# Antibody Fv designs against a Pantoea glycogen/starch/alpha-glucan phosphorylase

The target is a Pantoea glycogen/starch/alpha-glucan phosphorylase, possibly a single domain: MKYDNDNEIRALVGAVVSDLIKAGEPVHFHDITDALFRLSEETRDSRLKSLCQEAIAFFTRKMH

The starting Fv, numbered sequentially along each chain, is: VH: QVQLVQSGAEVKKPGASVKVSCKASGYTFTSYAIHWVRQAPGQGLEWMGYIDPRRDYTKYNEKFKGKATMTSDTSASTAYMELSSLRSDDTAVYYCARGDPDVILSFAYWGQGTTVTVSS VL: DIVMTQSPSTLSASVGDRVTITCKASQSVLDLLAWYQQKPGKAPKLLISDADRLQSGVPSRFSGSGSGTEFTLTISSLQPDDFATYFCQQVPQRPFTFGQGTKLEIK

The predicted pose of the binder on its target:
Amino acid sequence: MKYDNDNEIRALVGAVVSDLIKAGEPVHFHDITDALFRLSEETRDSRLKSLCQEAIAFFTRKMH
Amino acid sequence: QVQLVQSGAEVKKPGASVKVSCKASGYTFTSYAIHWVRQAPGQGLEWMGYIDPRRDYTKYNEKFKGKATMTSDTSASTAYMELSSLRSDDTAVYYCARGDPDVILSFAYWGQGTTVTVSS
Amino acid sequence: DIVMTQSPSTLSASVGDRVTITCKASQSVLDLLAWYQQKPGKAPKLLISDADRLQSGVPSRFSGSGSGTEFTLTISSLQPDDFATYFCQQVPQRPFTFGQGTKLEIK
């Protein structure tokens, strides 16, 4: 199974990191995954929800 | 090397509370969440929630809201979980766990477990 | 909640056997599935992450495969040290959930 929207995933992760930096929070890996989980859980947009879950998968695999 | 060392076994009566500790060493405590997982006798594993020690932020599995309270003391590199209004079906082994940089959503490091027995 | 269902619940096998344990998810978990081994009185030990990535120090006779909703853990030649209970865990959705376990017993 592959992640076909690499550019969208990178853009989503970049937006999440940018928001964490603006809030004054240090950016650790679990901050990013937690933000993606929260967005996935709170959104009513099914495409965004799916993209968040794919971004979590992509980010977790790239950790190594 | 990463270690999670938990407090010793507890025997409690129904209605009491218990506070389990999980002392972390070998890494920067505030860089990782500490998760709590329970295992009732002869049964499987249940994720209870986690605490982010840097933000003192918790996420609970809905099943354990009102039962468990997760806290941390960053100066002691220690996470805590308090169980309130204990009942016999709270008898279980309680583990703390942490991810690894390469597997942060899977639990690479576990405490030895704390057995909590609730009996009259 | 994503329900993780393992089969079989109990498996009797002999040293040297090839053993396969199956984990089924109630909805897609992509390839984000972990396998744990647990011996009596001990904490679980992570064996495999991301469905097929063997953790450091885990013997090469262990392997994982699958994606989406169906996953397998295979032990190619069972050793005495492998008699334990095995759990799968899904990762992409909170609450994180585990399979009910497969107890691997000596025949």
């Amino acid at each position: 199974m592959k992640y076909d929207n690499d550019n969208e995933i990178r853009a989503l992760v970049g937006a999440v990191v940018s928001d964490l930096i603006k809030a004054g929070e240090p950016v650790h890996f679990h901050d990013i995954t937690d933000a993606l989980f929260r967005l996935s859980e709170e959104t009513r947009d099914s495409r965004l929800k799916s993209l968040c879950q794919e971004a979590i998968a992509f980010f977790t695999r790239k950790m190594h | 090397q990463v270690q999670l060392v938990q407090s010793g076994a507890e025997v409690k009566k129904p209605g009491a509370s218990v506070k389990v500790s999980c002392k972390a060493s070998g890494y920067t405590f505030t860089s990782y969440a500490i998760h709590w997982v329970r295992q009732a006798p002869g049964q499987g594993l249940e994720w209870m929630g986690y605490i982010d020690p840097r933000r003192d932020y918790t996420k609970y599995n809905e099943k354990f809201k009102g039962k468990a309270t997760m806290t941390s003391d960053t100066s002691a590199s220690t996470a805590y979980m308090e169980l309130s209004s204990l009942r016999s079906d709270d008898t279980a082994v309680y583990y703390c766990a942490r991810g690894d940089p390469d597997v942060i959503l899977s639990f690479a490091y576990w405490g030895q477990g704390t057995t909590v027995t609730v009996s009259s | 909640d994503i329900v993780m269902t393992q089969s079989p619940s109990t498996l009797s096998a002999s040293v040297g056997d090839r053993v396969t344990i199956t984990c089924k998810a109630s909805q897609s978990v992509l390839d984000l599935l972990a396998w744990y081994q647990q011996k009596p009185g001990k904490a679980p030990k992570l064996l495999i992450s991301d469905a097929d990535r063997l953790q450091s120090g885990v013997p090469s006779r262990f392997s994982g495969s699958g994606s989406g909703t169906e996953f397998t853990l295979t032990i190619s030649s069972l050793q005495p040290d492998d008699f334990a209970t095995y759990f799968c865990q899904q990762v992409p959705q909170r609450p994180f959930t585990f399979g009910q376990g497969t107890k691997l017993e000596i025949k």

Nothing here has been measured; all structures and binding effects are model predictions.

## Polar contacts at target D34 and R61

The first design combines H:Y50->Q and L:D31->I (H: and L: mark the binder's heavy and light chains; target residues have no prefix). Against the start, it computes as negative for binding. H:Y50 hydrogen-bonds to D34, and L:D31 forms a salt bridge with R61 that isoleucine cannot make. The mutant has no reliable placement, so the cause is uncertain. The start remains the working design.

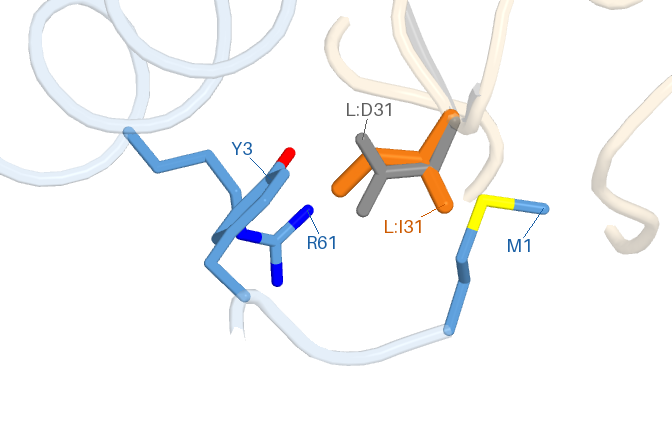
L:D31->I is overlaid on the earlier pose near M1, Y3 and R61, with the old side chain gray, the new one orange and target residues blue. Here and below, any dashes link polar atoms that lie close in one sampled model; some don't hold up in repeat predictions, and the text doesn't count them.

## The hydrophobic face around target F29, F37 and I56

If L:V91->M and L:F96->M are engineered in, the target is predicted to find a looser partner, and neither is kept. L:V91 only grazes F37, whereas L:F96 packs against it. Flexible methionine may replace that aromatic contact poorly, although the new geometry is unresolved.

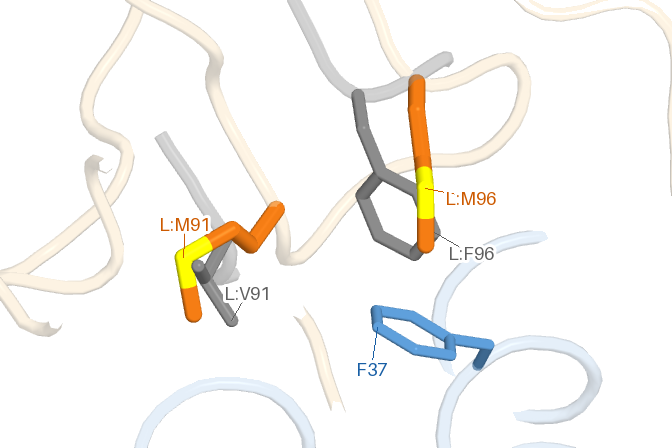
L:F96->M and L:V91->M are shown with target F37.

If we introduce H:A33->P and H:I104->L, we see tighter predicted binding, and this becomes the working design. Proline rests against H30, which alanine scarcely reaches. Leucine retains F29 and F59 and picks up T33, which H:L105 gives up. A closer nonpolar fit at either site could explain the gain.

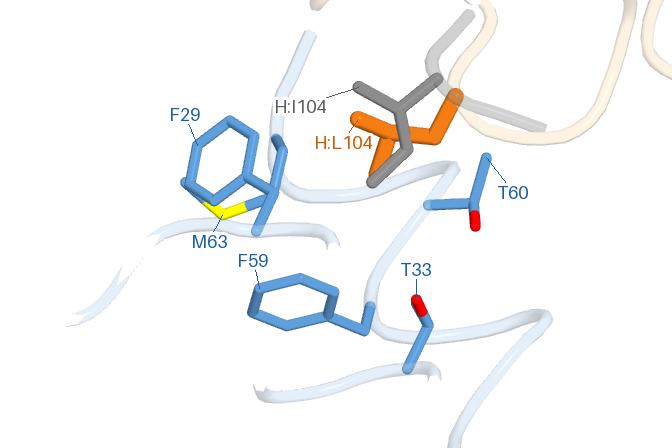
H:I104->L is shown among target F29, T33, F59, T60 and M63.

Computed against the working design, H:L105->K with L:L32->Y is strongly negative for binding and is discarded. H:L105 lies against F37, and L:L32 against I56 and A57. No dependable structure emerges, but a buried charge or an oversized ring could disrupt such packing.

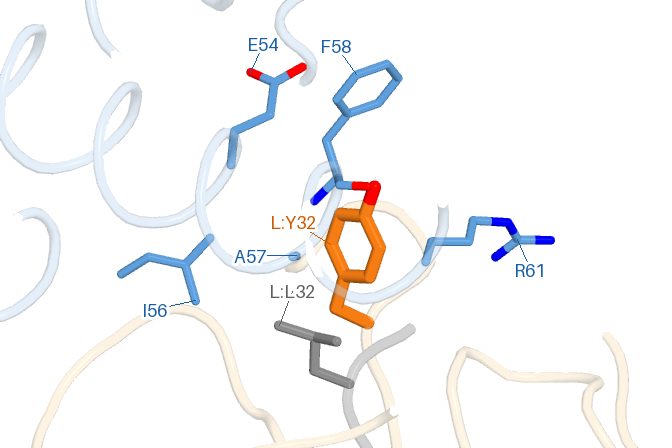
L:L32->Y is shown near target E54, I56, A57, F58 and R61.

With L:Q93->F and L:R94->F built in, the target is expected to find a far looser partner, so both are dropped. L:Q93 hydrogen-bonds to Q53, while L:R94 bridges to D34 and E41 and leans on F37. The mutant's placement is uncertain, but phenylalanine can supply neither the hydrogen bond nor the charge.

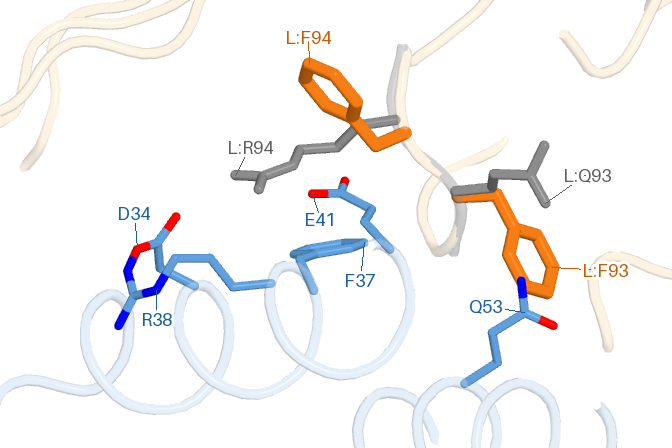
L:R94->F and L:Q93->F are overlaid on the earlier pose beside target D34, F37, R38, E41 and Q53.

## CDR-H1, CDR-L1 and CDR-L2

Introducing H:S31->L and L:R53->S leaves predicted binding about steady, and the working design stands. A backbone hydrogen bond between H:S31 and H30 gives way to a glancing leucine contact with H28. L:S53 loses the arginine's hydrogen bond and packing with H64. Elsewhere, H:R55 loses both its D34 salt bridge and its proximity to like-charged R38. These contacts appear dispensable, or their losses offset one another.

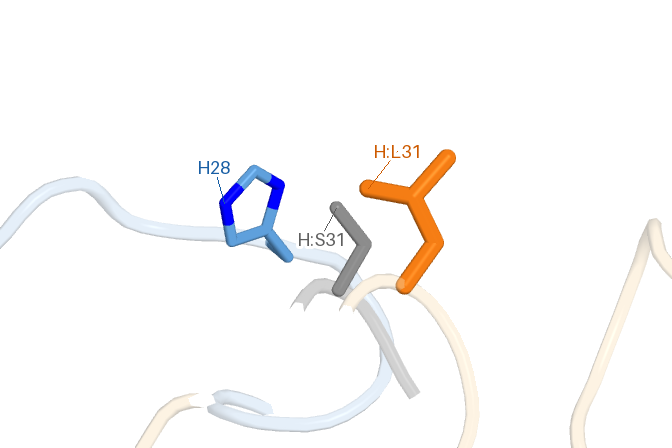
H:S31->L is shown beside target H28.

The pair H:P101->V and L:L32->W computes as strongly negative for binding and is not retained. H:P101 only brushes F29, while L:L32 sits on I56 and A57. The mutant cannot be placed confidently, but a second large loss with an aromatic at L:32 suggests limited room there.

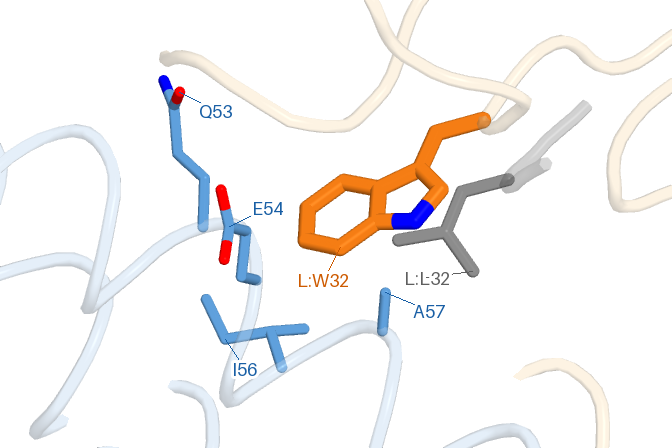
L:L32->W is shown with target Q53, E54, I56 and A57.

If H:P33->S and L:L30->D are engineered in, the target meets a looser partner in the model, and both are set aside. H:P33 packs with H30, and L:L30 with Q53 and E54. Serine offers less packing surface and aspartate might repel E54, though there is no trustworthy structure to confirm either idea.

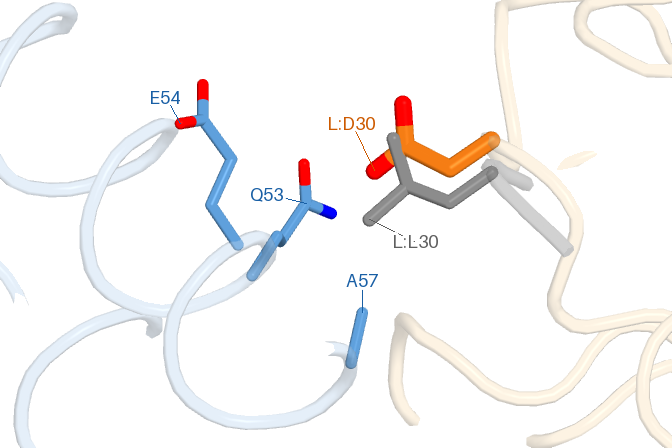
L:L30->D is shown near target Q53, E54 and A57.

## The acidic patch from target E25 to E41

If we introduce H:R54->K and L:R94->K, we see much looser predicted binding, so both arginines stay. H:R54 pairs with E25 and D31, while L:R94 spans D34, E41 and F37. The new contacts are undetermined. Because lysine preserves charge, arginine's reach or flat guanidinium group probably matters at one site or both.

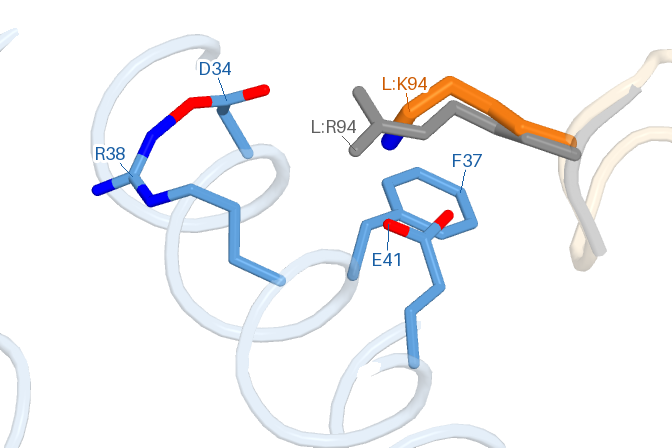
L:R94->K is overlaid on the earlier pose near target D34, F37, R38 and E41.

Computed with H:D102->E instead, H:R54->K is roughly flat for binding, and the pair is not adopted. Lysine keeps the D31 salt bridge and exchanges E25 for a hydrogen bond to the P26 backbone. H:E102 preserves a backbone hydrogen bond with H64, and H:R55 again disengages from D34 and R38. This tolerance points to L:R94->K as the likelier cause of the preceding loss.

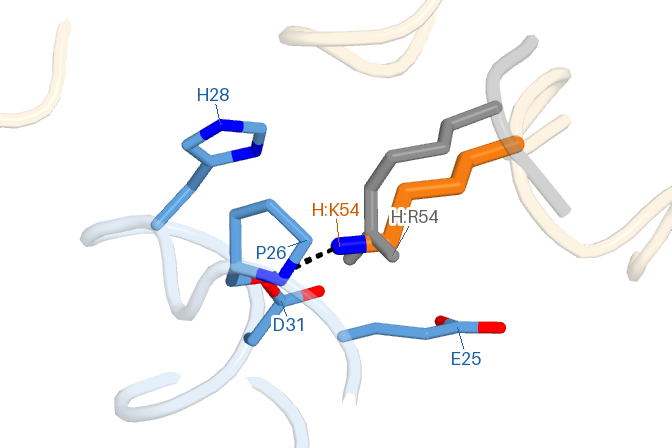
H:R54->K is shown with target E25, P26, H28 and D31.

Given H:P33->N and L:D31->E, the target is predicted to find an essentially unchanged partner, so the working design stays. Asparagine still packs with H30 and adds hydrogen bonds to H30 and D34, while glutamate loses the R61 salt bridge. H:R54 gains the P26 backbone and H:L104 reaches M63, but D34 loses its bridges to H:R55 and L:R94 and lies near like-charged H:D52. Gains and losses may cancel.

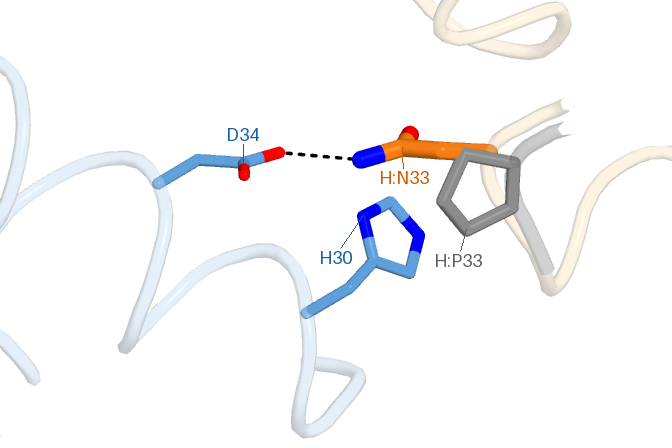
H:P33->N is shown beside target H30 and D34.

Introducing H:Y50->K and L:R53->N gives tighter predicted binding, and both enter the working design. Lysine turns the hydrogen bond with D34 into a salt bridge, while asparagine preserves the hydrogen bond and packing at H64. H:R55 switches from D34 to E25, away from R38, and H:R54 bonds to the P26 backbone. Better charge pairing is a plausible cause, although neither mutation is tested alone.

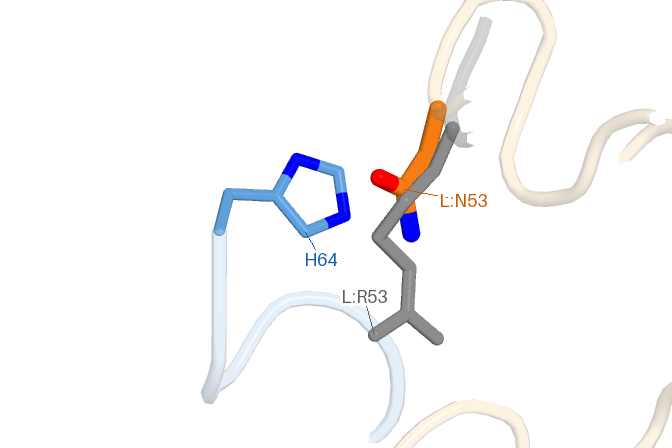
L:R53->N is shown with target H64.

## The light chain along the target's C-terminal helix

Against this working design, L:D31->E with L:D50->Y computes as negative for binding and is left out. Glutamate keeps the R61 salt bridge this time, while tyrosine trades a hydrogen bond to H64 for packing against T60 and H64. Since L:D31->E is tolerated in the earlier pairing, tyrosine is the likelier liability.

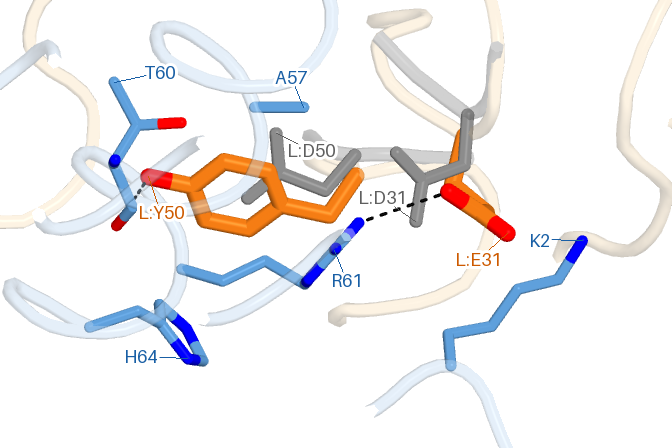
L:D50->Y and L:D31->E are shown near target K2, A57, T60, R61 and H64.

If H:Y57->H and L:P92->I are engineered in, the target is predicted to find a much tighter partner, and both are carried forward. H:Y57 skims D34 and R38, whereas histidine makes no consistent contact. Isoleucine packs against Q53, which proline only grazes. L:L30 also gains A57, while H:R54 loses E25 and H28. Better light-chain packing may contribute, but these modest changes do not fully explain so large a gain.

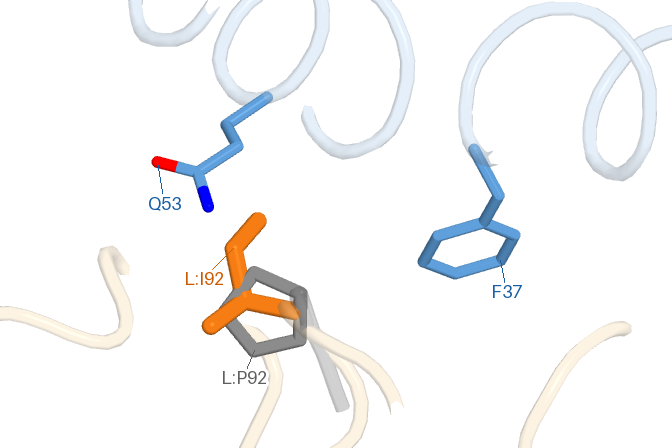
L:P92->I is shown with target F37 and Q53.

If we introduce L:L30->Q and L:L32->G, we see looser modelled binding, and neither is kept. Glutamine retains E54 and A57 but loses M1. Glycine gives up the leucine's packing with I56, A57 and T60. Although L:I92 gains A57, H:L104 loses F59, and reduced hydrophobic contact probably accounts for the decline.

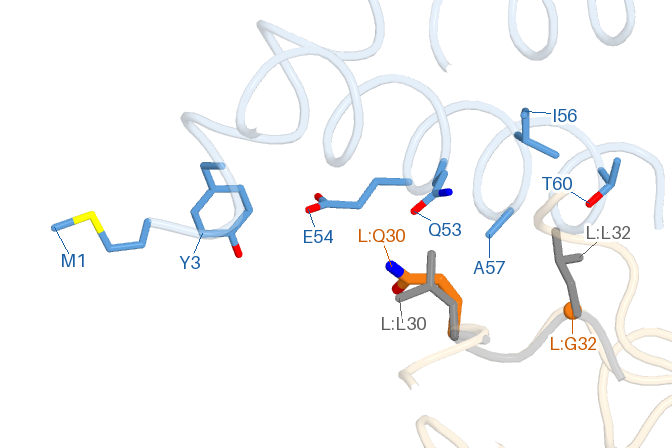
L:L30->Q and L:L32->G are shown among target M1, Y3, Q53, E54, I56, A57 and T60.

## The interface as a whole

The best design carries H:A33->P, H:Y50->K, H:Y57->H, H:I104->L, L:R53->N and L:P92->I. Its interface is modelled with confidence, and it is predicted to bind far better than the start.

Its sequence is: VH: QVQLVQSGAEVKKPGASVKVSCKASGYTFTSYPIHWVRQAPGQGLEWMGKIDPRRDHTKYNEKFKGKATMTSDTSASTAYMELSSLRSDDTAVYYCARGDPDVLLSFAYWGQGTTVTVSS VL: DIVMTQSPSTLSASVGDRVTITCKASQSVLDLLAWYQQKPGKAPKLLISDADNLQSGVPSRFSGSGSGTEFTLTISSLQPDDFATYFCQQVIQRPFTFGQGTKLEIK

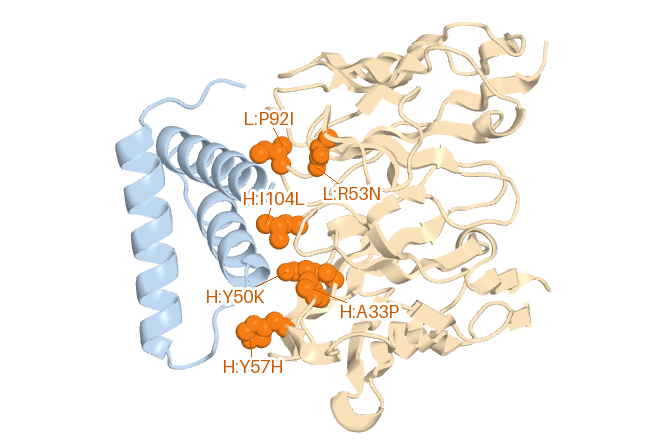
The final complex shows the target in pale blue and the binder in pale orange, with side chains that differ from the start as orange spheres.

The predictions favor aliphatic side chains along the target's helices: H:L104 on F29, F59 and T60, L:L32 on I56, A57 and T60, L:L30 on M1, E54 and A57, and L:I92 on Q53. H:L105 and the aromatic L:F96 cover F37, and H:P33 meets H30, where asparagine also appears acceptable.

They also favor positive charge opposite the acidic patch, with H:K50, H:R54, H:R55, H:K59 and L:R94 collectively engaging E25, D31, D34 and E41. Lysine seems adequate at H:54, whereas L:94 appears to need arginine. Polar side chains complete the interface, with L:D31 at Y3 and R61, L:Q93 at Q53, and L:D50 and L:N53 at H64.

The predictions disfavor aromatics or glycine at L:32, charged or polar replacements for L:L30 and H:L105, and loss of L:R94 or L:F96. Nonpolar or aromatic replacements for L:D31, L:D50 and L:Q93 also fare poorly. Because every mutation is tested with a partner, each of these single-position preferences remains an inference.